Nanobody design against an MmcQ-like protein

The target is an MmcQ-like protein from Actinomycetota: MDADALIDYCLAKPGAYLDYPFGVDVAVVKVKAPTQSSGRIFAQVALIGGVPSATLSCDPATAVTYRQLYPGVVVRGYHCPPVQQPYFNTLPLAGDVPDDDIIELADIAYDVVVAKLPKYRQRELAEATGGTASTRP

The starting nanobody, numbered sequentially along its chain, is: EVQLVESGGGLVQPGGSLRLSCAASGRTDSISDMGWFRQAPGQEREFVALIRWKSGITDYSDSAKGRFTISRDNAKNTVYLQMNSLKPEDTGVYFCAARRRKSVRFDYWGQGTQVTVSS

Backbone model:
């Protein structure tokens, strides 16, 4: 899965938007409810050692699971302070991780960040557009 | 293989307006996003606004929101930045930039157009 495809996938999620708060070299995908002035980061895409790479928010248990599944490939968050490291994974977009796993991690990243919002804002996002990313059986 | 040419910069009084244009040529079908960044002397380039090429959805920095409007003319492969209620802190070089599909970063840049807001 290439970087542009991941960015497009993330941007299709309700309330998602692109920003560059860390400068021109790091594409940052944020999510906000329509009434918010600024959003929360759930995905970052940048070159790390010349390799397109993603940093994705995650719950600690799933983050550890993916780091164990892809040892030396999926790592703790690239720019994260030590206290935040359990809540992020960084992974290459060079074919080392299957596309289905990248998609799952992007869905988790969005859901984890949205879950931190007040319930009324979560409802606003669910009503905003007909995306399938937040559908649960 | 995408070229970007800005125009519309100039000197304007505080409270005034300017409209910047960015004409894209070459392989414009490869563009995913277009936007505007600005740079004051001795400062890093700062995000101003972007437009998603296919959807037309726009995003703005906090300093631009409510005063600036990015738009696109589909027929001319041209992106505009309408700047209203200009302030001295808006002074700088305004760069048009484009990000290609499959690119991580903005790879195409114009040469910039100077905007000066001075009484």
């Amino acid at each position: 899965m290439d970087a542009d495809a991941l960015i497009d996938y993330c941007l299709a999620k309700p309330g998602a938007y692109l920003d560059y708060p860390f400068g021109v070299d790091v594409a940052v995908v944020k999510v906000k409810a329509p009434t918010q002035s600024s959003g929360r980061i759930f995905a970052q895409v940048a070159l790390i050692g010349g390799v397109p790479s993603a940093t994705l928010s995650c719950d600690p248990a799933t983050a550890v699971t993916y780091r164990q599944l892809y040892p030396g490939v999926v790592v703790r968050g690239y720019h994260c302070p030590p206290v935040q490291q359990p809540y992020f994974n960084t992974l290459p977009l060079a074919g080392d991780v299957p596309d289905d796993d990248i998609i799952e991690l992007a869905d988790i990243a969005y859901d984890v960040v949205v879950a931190k919002l007040p319930k009324y804002r979560q409802r606003e996002l669910a009503e905003a557009t007909g995306g399938t990313a937040s559908t649960r059986p | 293989e995408v070229q970007l040419v800005e125009s519309g910069g100039g000197l304007v009084q505080p409270g005034g307006s300017l409209r910047l244009s960015c004409a894209a040529s070459g392989r414009t079908d490869s563009i995913s996003d277009m936007g505007w960044f600005r740079q004051a002397p001795g400062q890093e380039r700062e995000f101003v606004a972007l437009i998603r090429w296919k959807s037309g959805i726009t995003d703005y920095s906090d300093s631009a929101k409510g005063r600036f409007t990015i738009s696109r003319d589909n027929a001319k492969n041209t992106v505009y930045l309408q700047m209203n209620s200009l302030k001295p802190e808006d002074t700088g070089v305004y760069f048009c930039a484009a990000r290609r599909r499959k690119s991580v970063r903005f790879d195409y840049w114009g040469q910039g157009t100077q905007v000066t807001v001075s009484s």

All structures here are computed, and every effect on binding is a prediction drawn from the modelled interface, not a measurement.

Trial 1. The starting design is the first parent, and R52Q replaces an arginine in its CDR2 with neutral glutamine. The parent has no reliable placement on the target, so R52 has no known partner. What R52Q produces, in the prediction, is weaker binding. The mutant's placement is also uncertain, leaving no contacts to explain the loss, and the parent stays.

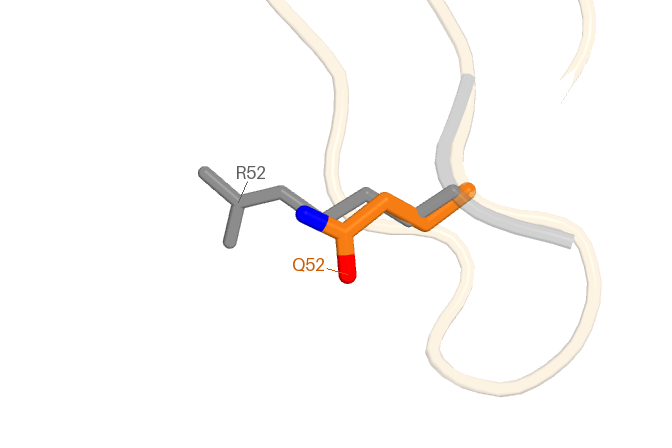
R52Q, with the parent overlaid on the new pose and no target residue near enough to draw; close-ups show old side chains gray, new ones orange and target residues blue. Each close-up shows one of several predicted models, with close polar atoms joined by dashes; the text goes by what most predictions agree on, which may be fewer bonds.

Trial 2. R100W exchanges a CDR3 arginine, whose contacts are likewise unknown, for a large aromatic. R100W is likely a wash for predicted binding. No dependable pose emerges and the mutation is not kept, though the result suggests that this charge matters little to the parent.

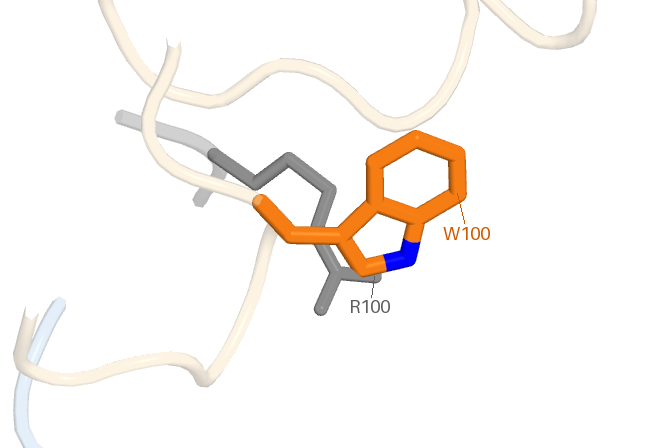
R100W, with no target residue close enough to appear.

Trial 3. R99Y puts tyrosine at the neighboring CDR3 position, where the arginine has no assignable partner. Basically, R99Y pushes predicted binding downward. The binder still finds no convincing site, so the cost could come from either the lost charge or the added ring. R99 stays.

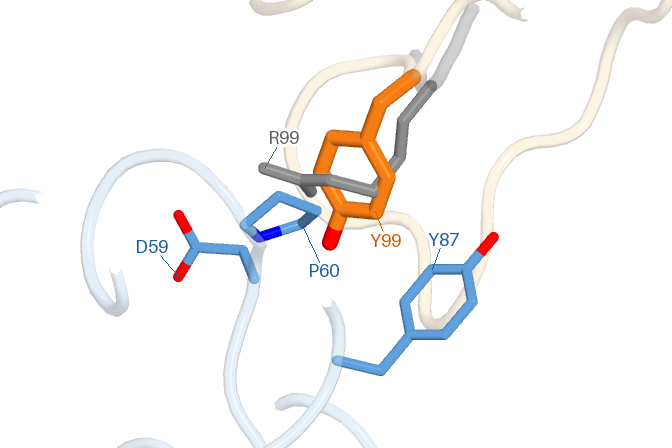
R99Y with target D59, P60 and Y87, the parent overlaid on the new pose.

Trial 4. L50Y in CDR2 and R100Y in CDR3 introduce two tyrosines, neither replacing a residue with established contacts. Bearing these substitutions, the binder is expected to bind less strongly, and both are dropped. The pose remains unresolved. Position 100 tolerates tryptophan, which casts suspicion on L50Y, but neither tyrosine is tested alone.

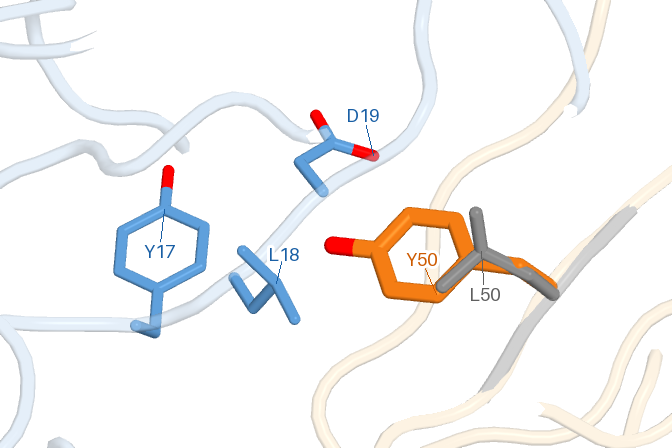
L50Y with target Y17, L18 and D19, the parent overlaid on the new pose.

Trial 5. D59R turns a CDR2 aspartate with no identified partner into a long, positive residue. What this reversal produces is weaker modelled binding, so the parent stands. There is no trustworthy interface from which to read a cause.

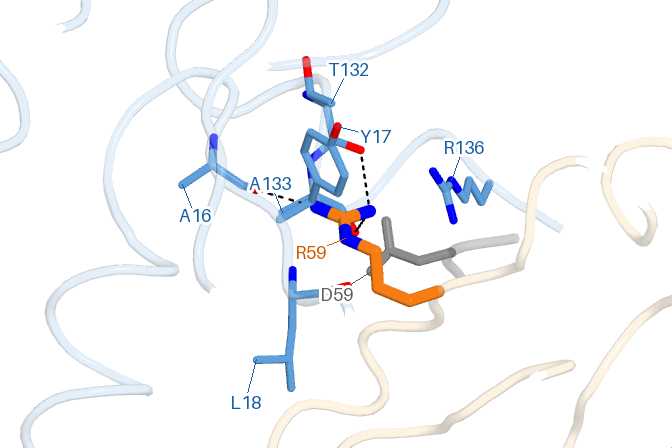
D59R with target A16, Y17, L18, T132, A133 and R136.

Trial 6. D59K replaces the same aspartate with lysine, again from an unplaced parent. D59K is likely a setback for predicted binding and is discarded. The pose is still doubtful, but the similar results for lysine and arginine suggest that position 59 prefers a short or acidic side chain to a long, basic one.

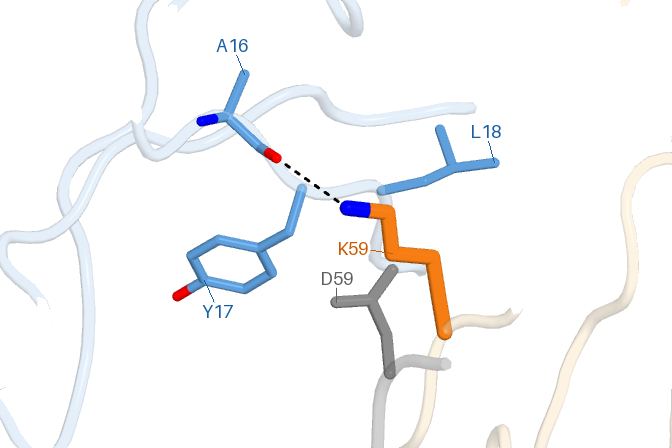
D59K with target A16, Y17 and L18.

Trial 7. R99W places the largest aromatic side chain in CDR3, where R99 still has no defined contacts. In the model, R99W pushes binding downward, and it is set aside. No firm pose appears. Together with R99Y, this suggests that a neutral, bulky ring is a poor fit at position 99.

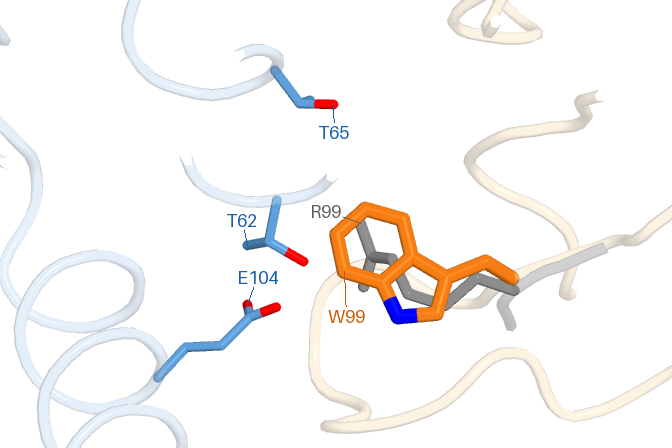
R99W with target T62, T65 and E104, the parent overlaid on the new pose.

Trial 8. R52F and R99Y replace one arginine in CDR2 and another in CDR3 with aromatics, both at positions of unknown contact. Bearing the pair, the binder is predicted to hold the target less strongly, and the parent is retained. Its placement stays unclear. Since R99Y is unfavorable alone, little can be concluded about R52F.

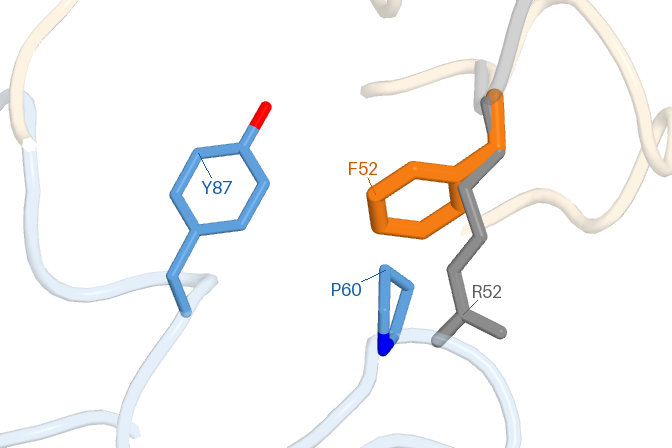
R52F with target P60 and Y87, the parent overlaid on the new pose.

Trial 9. F106I swaps a flat CDR3 ring, with no partner yet assigned, for a branched aliphatic group. What F106I produces is weaker computed binding, so F106 remains. The mutant has no credible pose, but because both residues are hydrophobic, the ring's size or shape may be what counts.

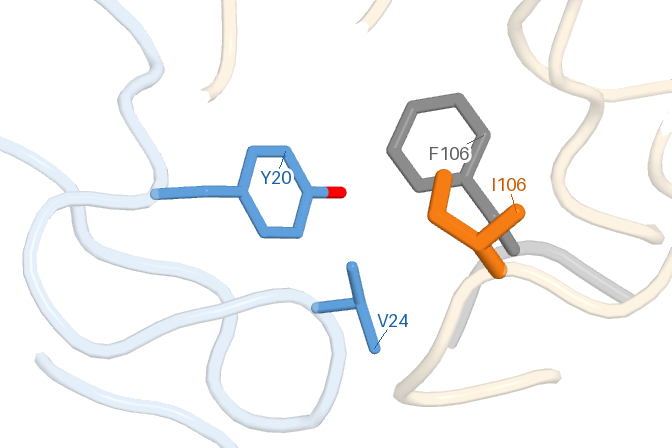
F106I with target Y20 and V24.

Trial 10. D33G in CDR1 and D59T in CDR2 remove two negative charges whose surroundings on the target are undetermined. The combination is likely a setback for predicted binding and is not adopted. The binder again fails to settle on a site, and the two effects cannot be separated.

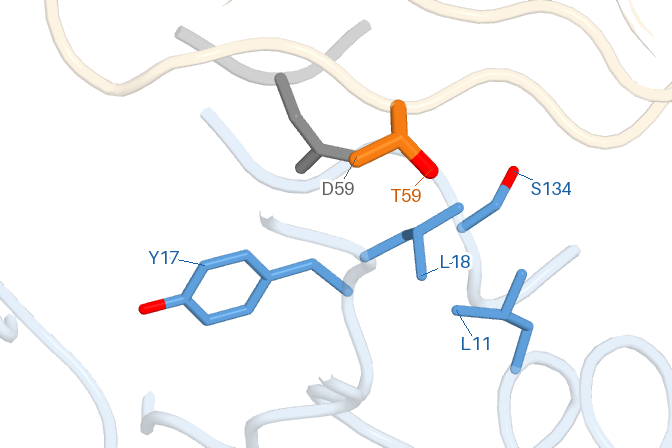
D59T with target L11, Y17, L18 and S134.

Trial 11. R99K keeps the positive charge in CDR3 but replaces arginine's broad guanidinium group, which has no known contacts, with a compact amine. Basically, R99K pushes predicted binding sharply upward, and this design becomes the parent. The binder now takes a defined pose, yet K99 makes no consistent contact with the target, so direct interactions do not explain the gain. Given the tyrosine and tryptophan results, a slender, positive side chain may best let this loop settle against the target.

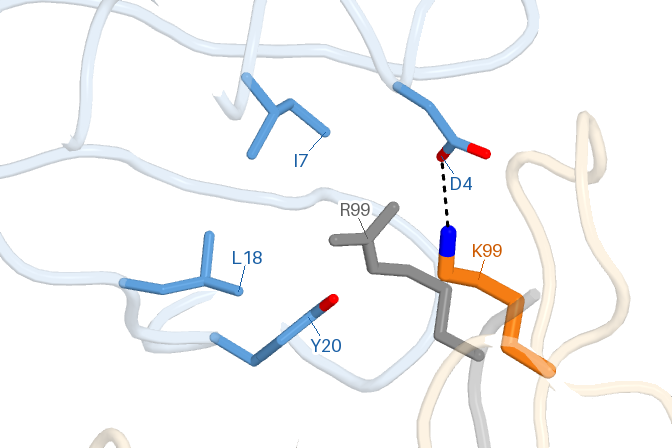
R99K with target D4, I7, L18 and Y20.

Trial 12. R52K in CDR2 is combined with F106H in CDR3. In the parent, R52 forms a salt bridge with target D8, and F106 rests against target Y20. Bearing these substitutions, the binder is predicted to bind far less strongly, and both are dropped. The defined pose is lost. Lysine may not reproduce arginine's reach and hydrogen bonding, and the smaller, more polar histidine may cover Y20 poorly; either or both could be responsible.

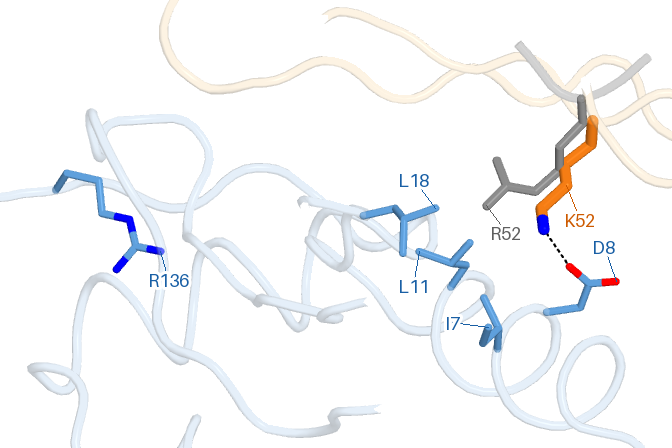
R52K with target I7, D8, L11, L18 and R136.

Trial 13. R52Y and F106P alter the same two residues, the partners of target D8 and Y20 respectively. What the pair produces is weaker predicted binding, and the parent is unchanged. The binder adopts a different pose, with Y52 against target P60 and P106 against target V83 and Y87. Giving up both the salt bridge and the aromatic pairing plausibly undermines the parent's site. New contacts elsewhere need not mean a better interface.

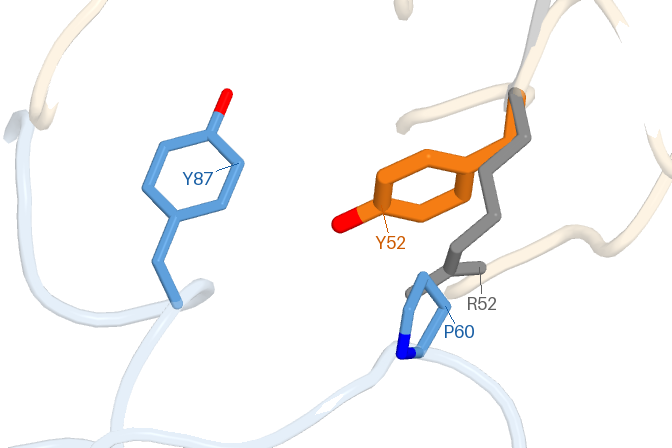
R52Y with target P60 and Y87, the parent overlaid on the new pose.

Trial 14. L50G removes a CDR2 side chain that lies against target L18, while S103I enlarges a CDR3 residue that only grazes target D4. Together they are likely a major setback for predicted binding, and neither is kept. No reliable pose survives. Glycine would leave L18 less covered, and isoleucine would bring hydrophobic bulk near a charged group, but the trial cannot apportion the loss.

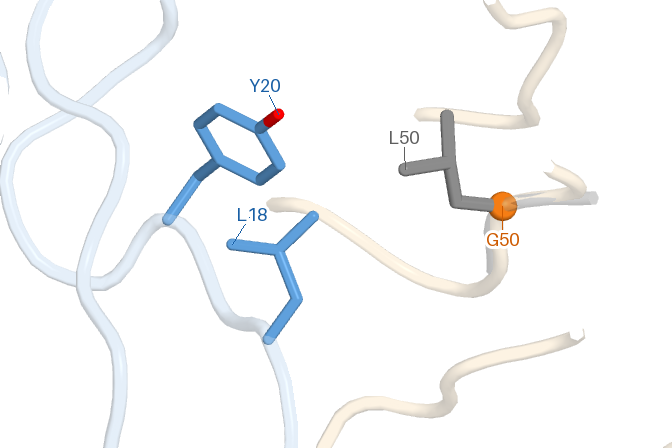
L50G with target L18 and Y20.

Trial 15. D29S in CDR1 and T58R in CDR2 change two residues that make no sustained contact with the target. In the prediction, the pair pushes binding upward, and both mutations pass into the new parent. Neither S29 nor R58 touches the target consistently, but the binder's D59 now packs against target Y17. The gain may reflect a small adjustment of CDR2, or a more positive binder facing acidic target residues. Neither mutation can be credited alone.

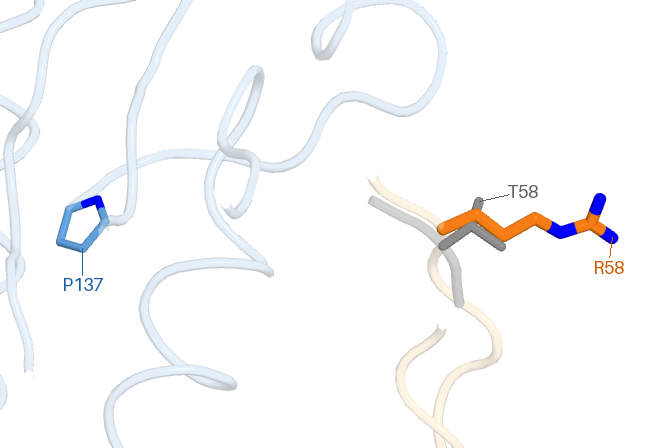
T58R with target P137.

Trial 16. D33L replaces a CDR1 aspartate that sits close to target D4, another negative charge. Bearing the D33L substitution, the binder is expected to bind more strongly, and the mutation is carried forward. L33 packs against target L18, on a strand. Meanwhile the binder's R52 loses salt bridges with target D4 and D8, and its D59 loses the contact with Y17. Relieving repulsion and adding a hydrophobic contact apparently outweigh those losses.

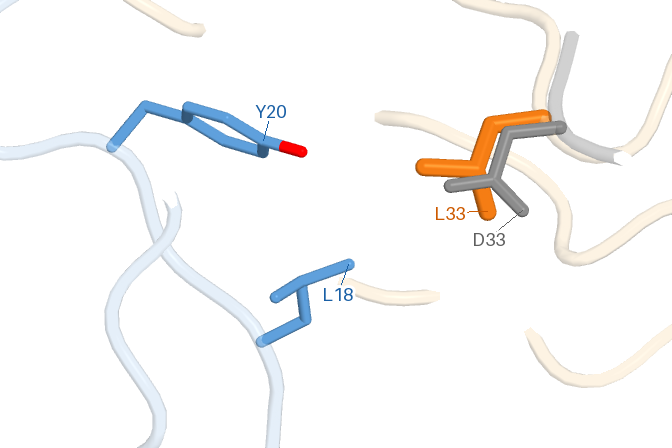
D33L with target L18 and Y20.

The best design overall carries D29S, D33L, T58R and R99K. It has a confidently modelled interface and is predicted to bind far better than the start.

Its sequence is: EVQLVESGGGLVQPGGSLRLSCAASGRTSSISLMGWFRQAPGQEREFVALIRWKSGIRDYSDSAKGRFTISRDNAKNTVYLQMNSLKPEDTGVYFCAAKRRKSVRFDYWGQGTQVTVSS

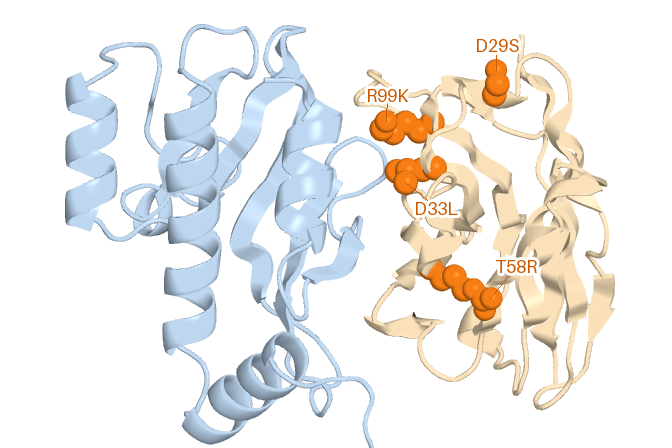
The final complex, with the target pale blue, the binder pale orange and side chains that differ from the start as orange spheres.

For this target, the predictions favor hydrophobic cover over L18, Y20 and V24. The binder's L33 and L50 meet L18, while L50, F106 and the framework residues F37 and F47 gather around Y20. Its F37 and W109 cover V24, and in CDR3, V104 lies against target A46, L47 and P52, with R105 also touching L47. Leucine suits positions 33 and 50, and phenylalanine suits 106, although several of the other packing residues are never varied.

Beside this patch, the predictions favor positive partners for the target's acidic residues. In the final model, the binder's K99 forms a salt bridge with target D4, and K102 pairs with D2 while its backbone hydrogen-bonds to D4. Aspartate is preferred at binder position 59, where it hydrogen-bonds to the backbone of target L18. Arginine remains the choice at 52, where it ends up packing against target L11.

The predictions argue against an acid at binder position 33, aromatics or arginine at 99, long basic residues at 59, and loss of the phenyl ring at 106. Two like-charge approaches remain untested: binder D62 near target D19, and binder K65 near target K32.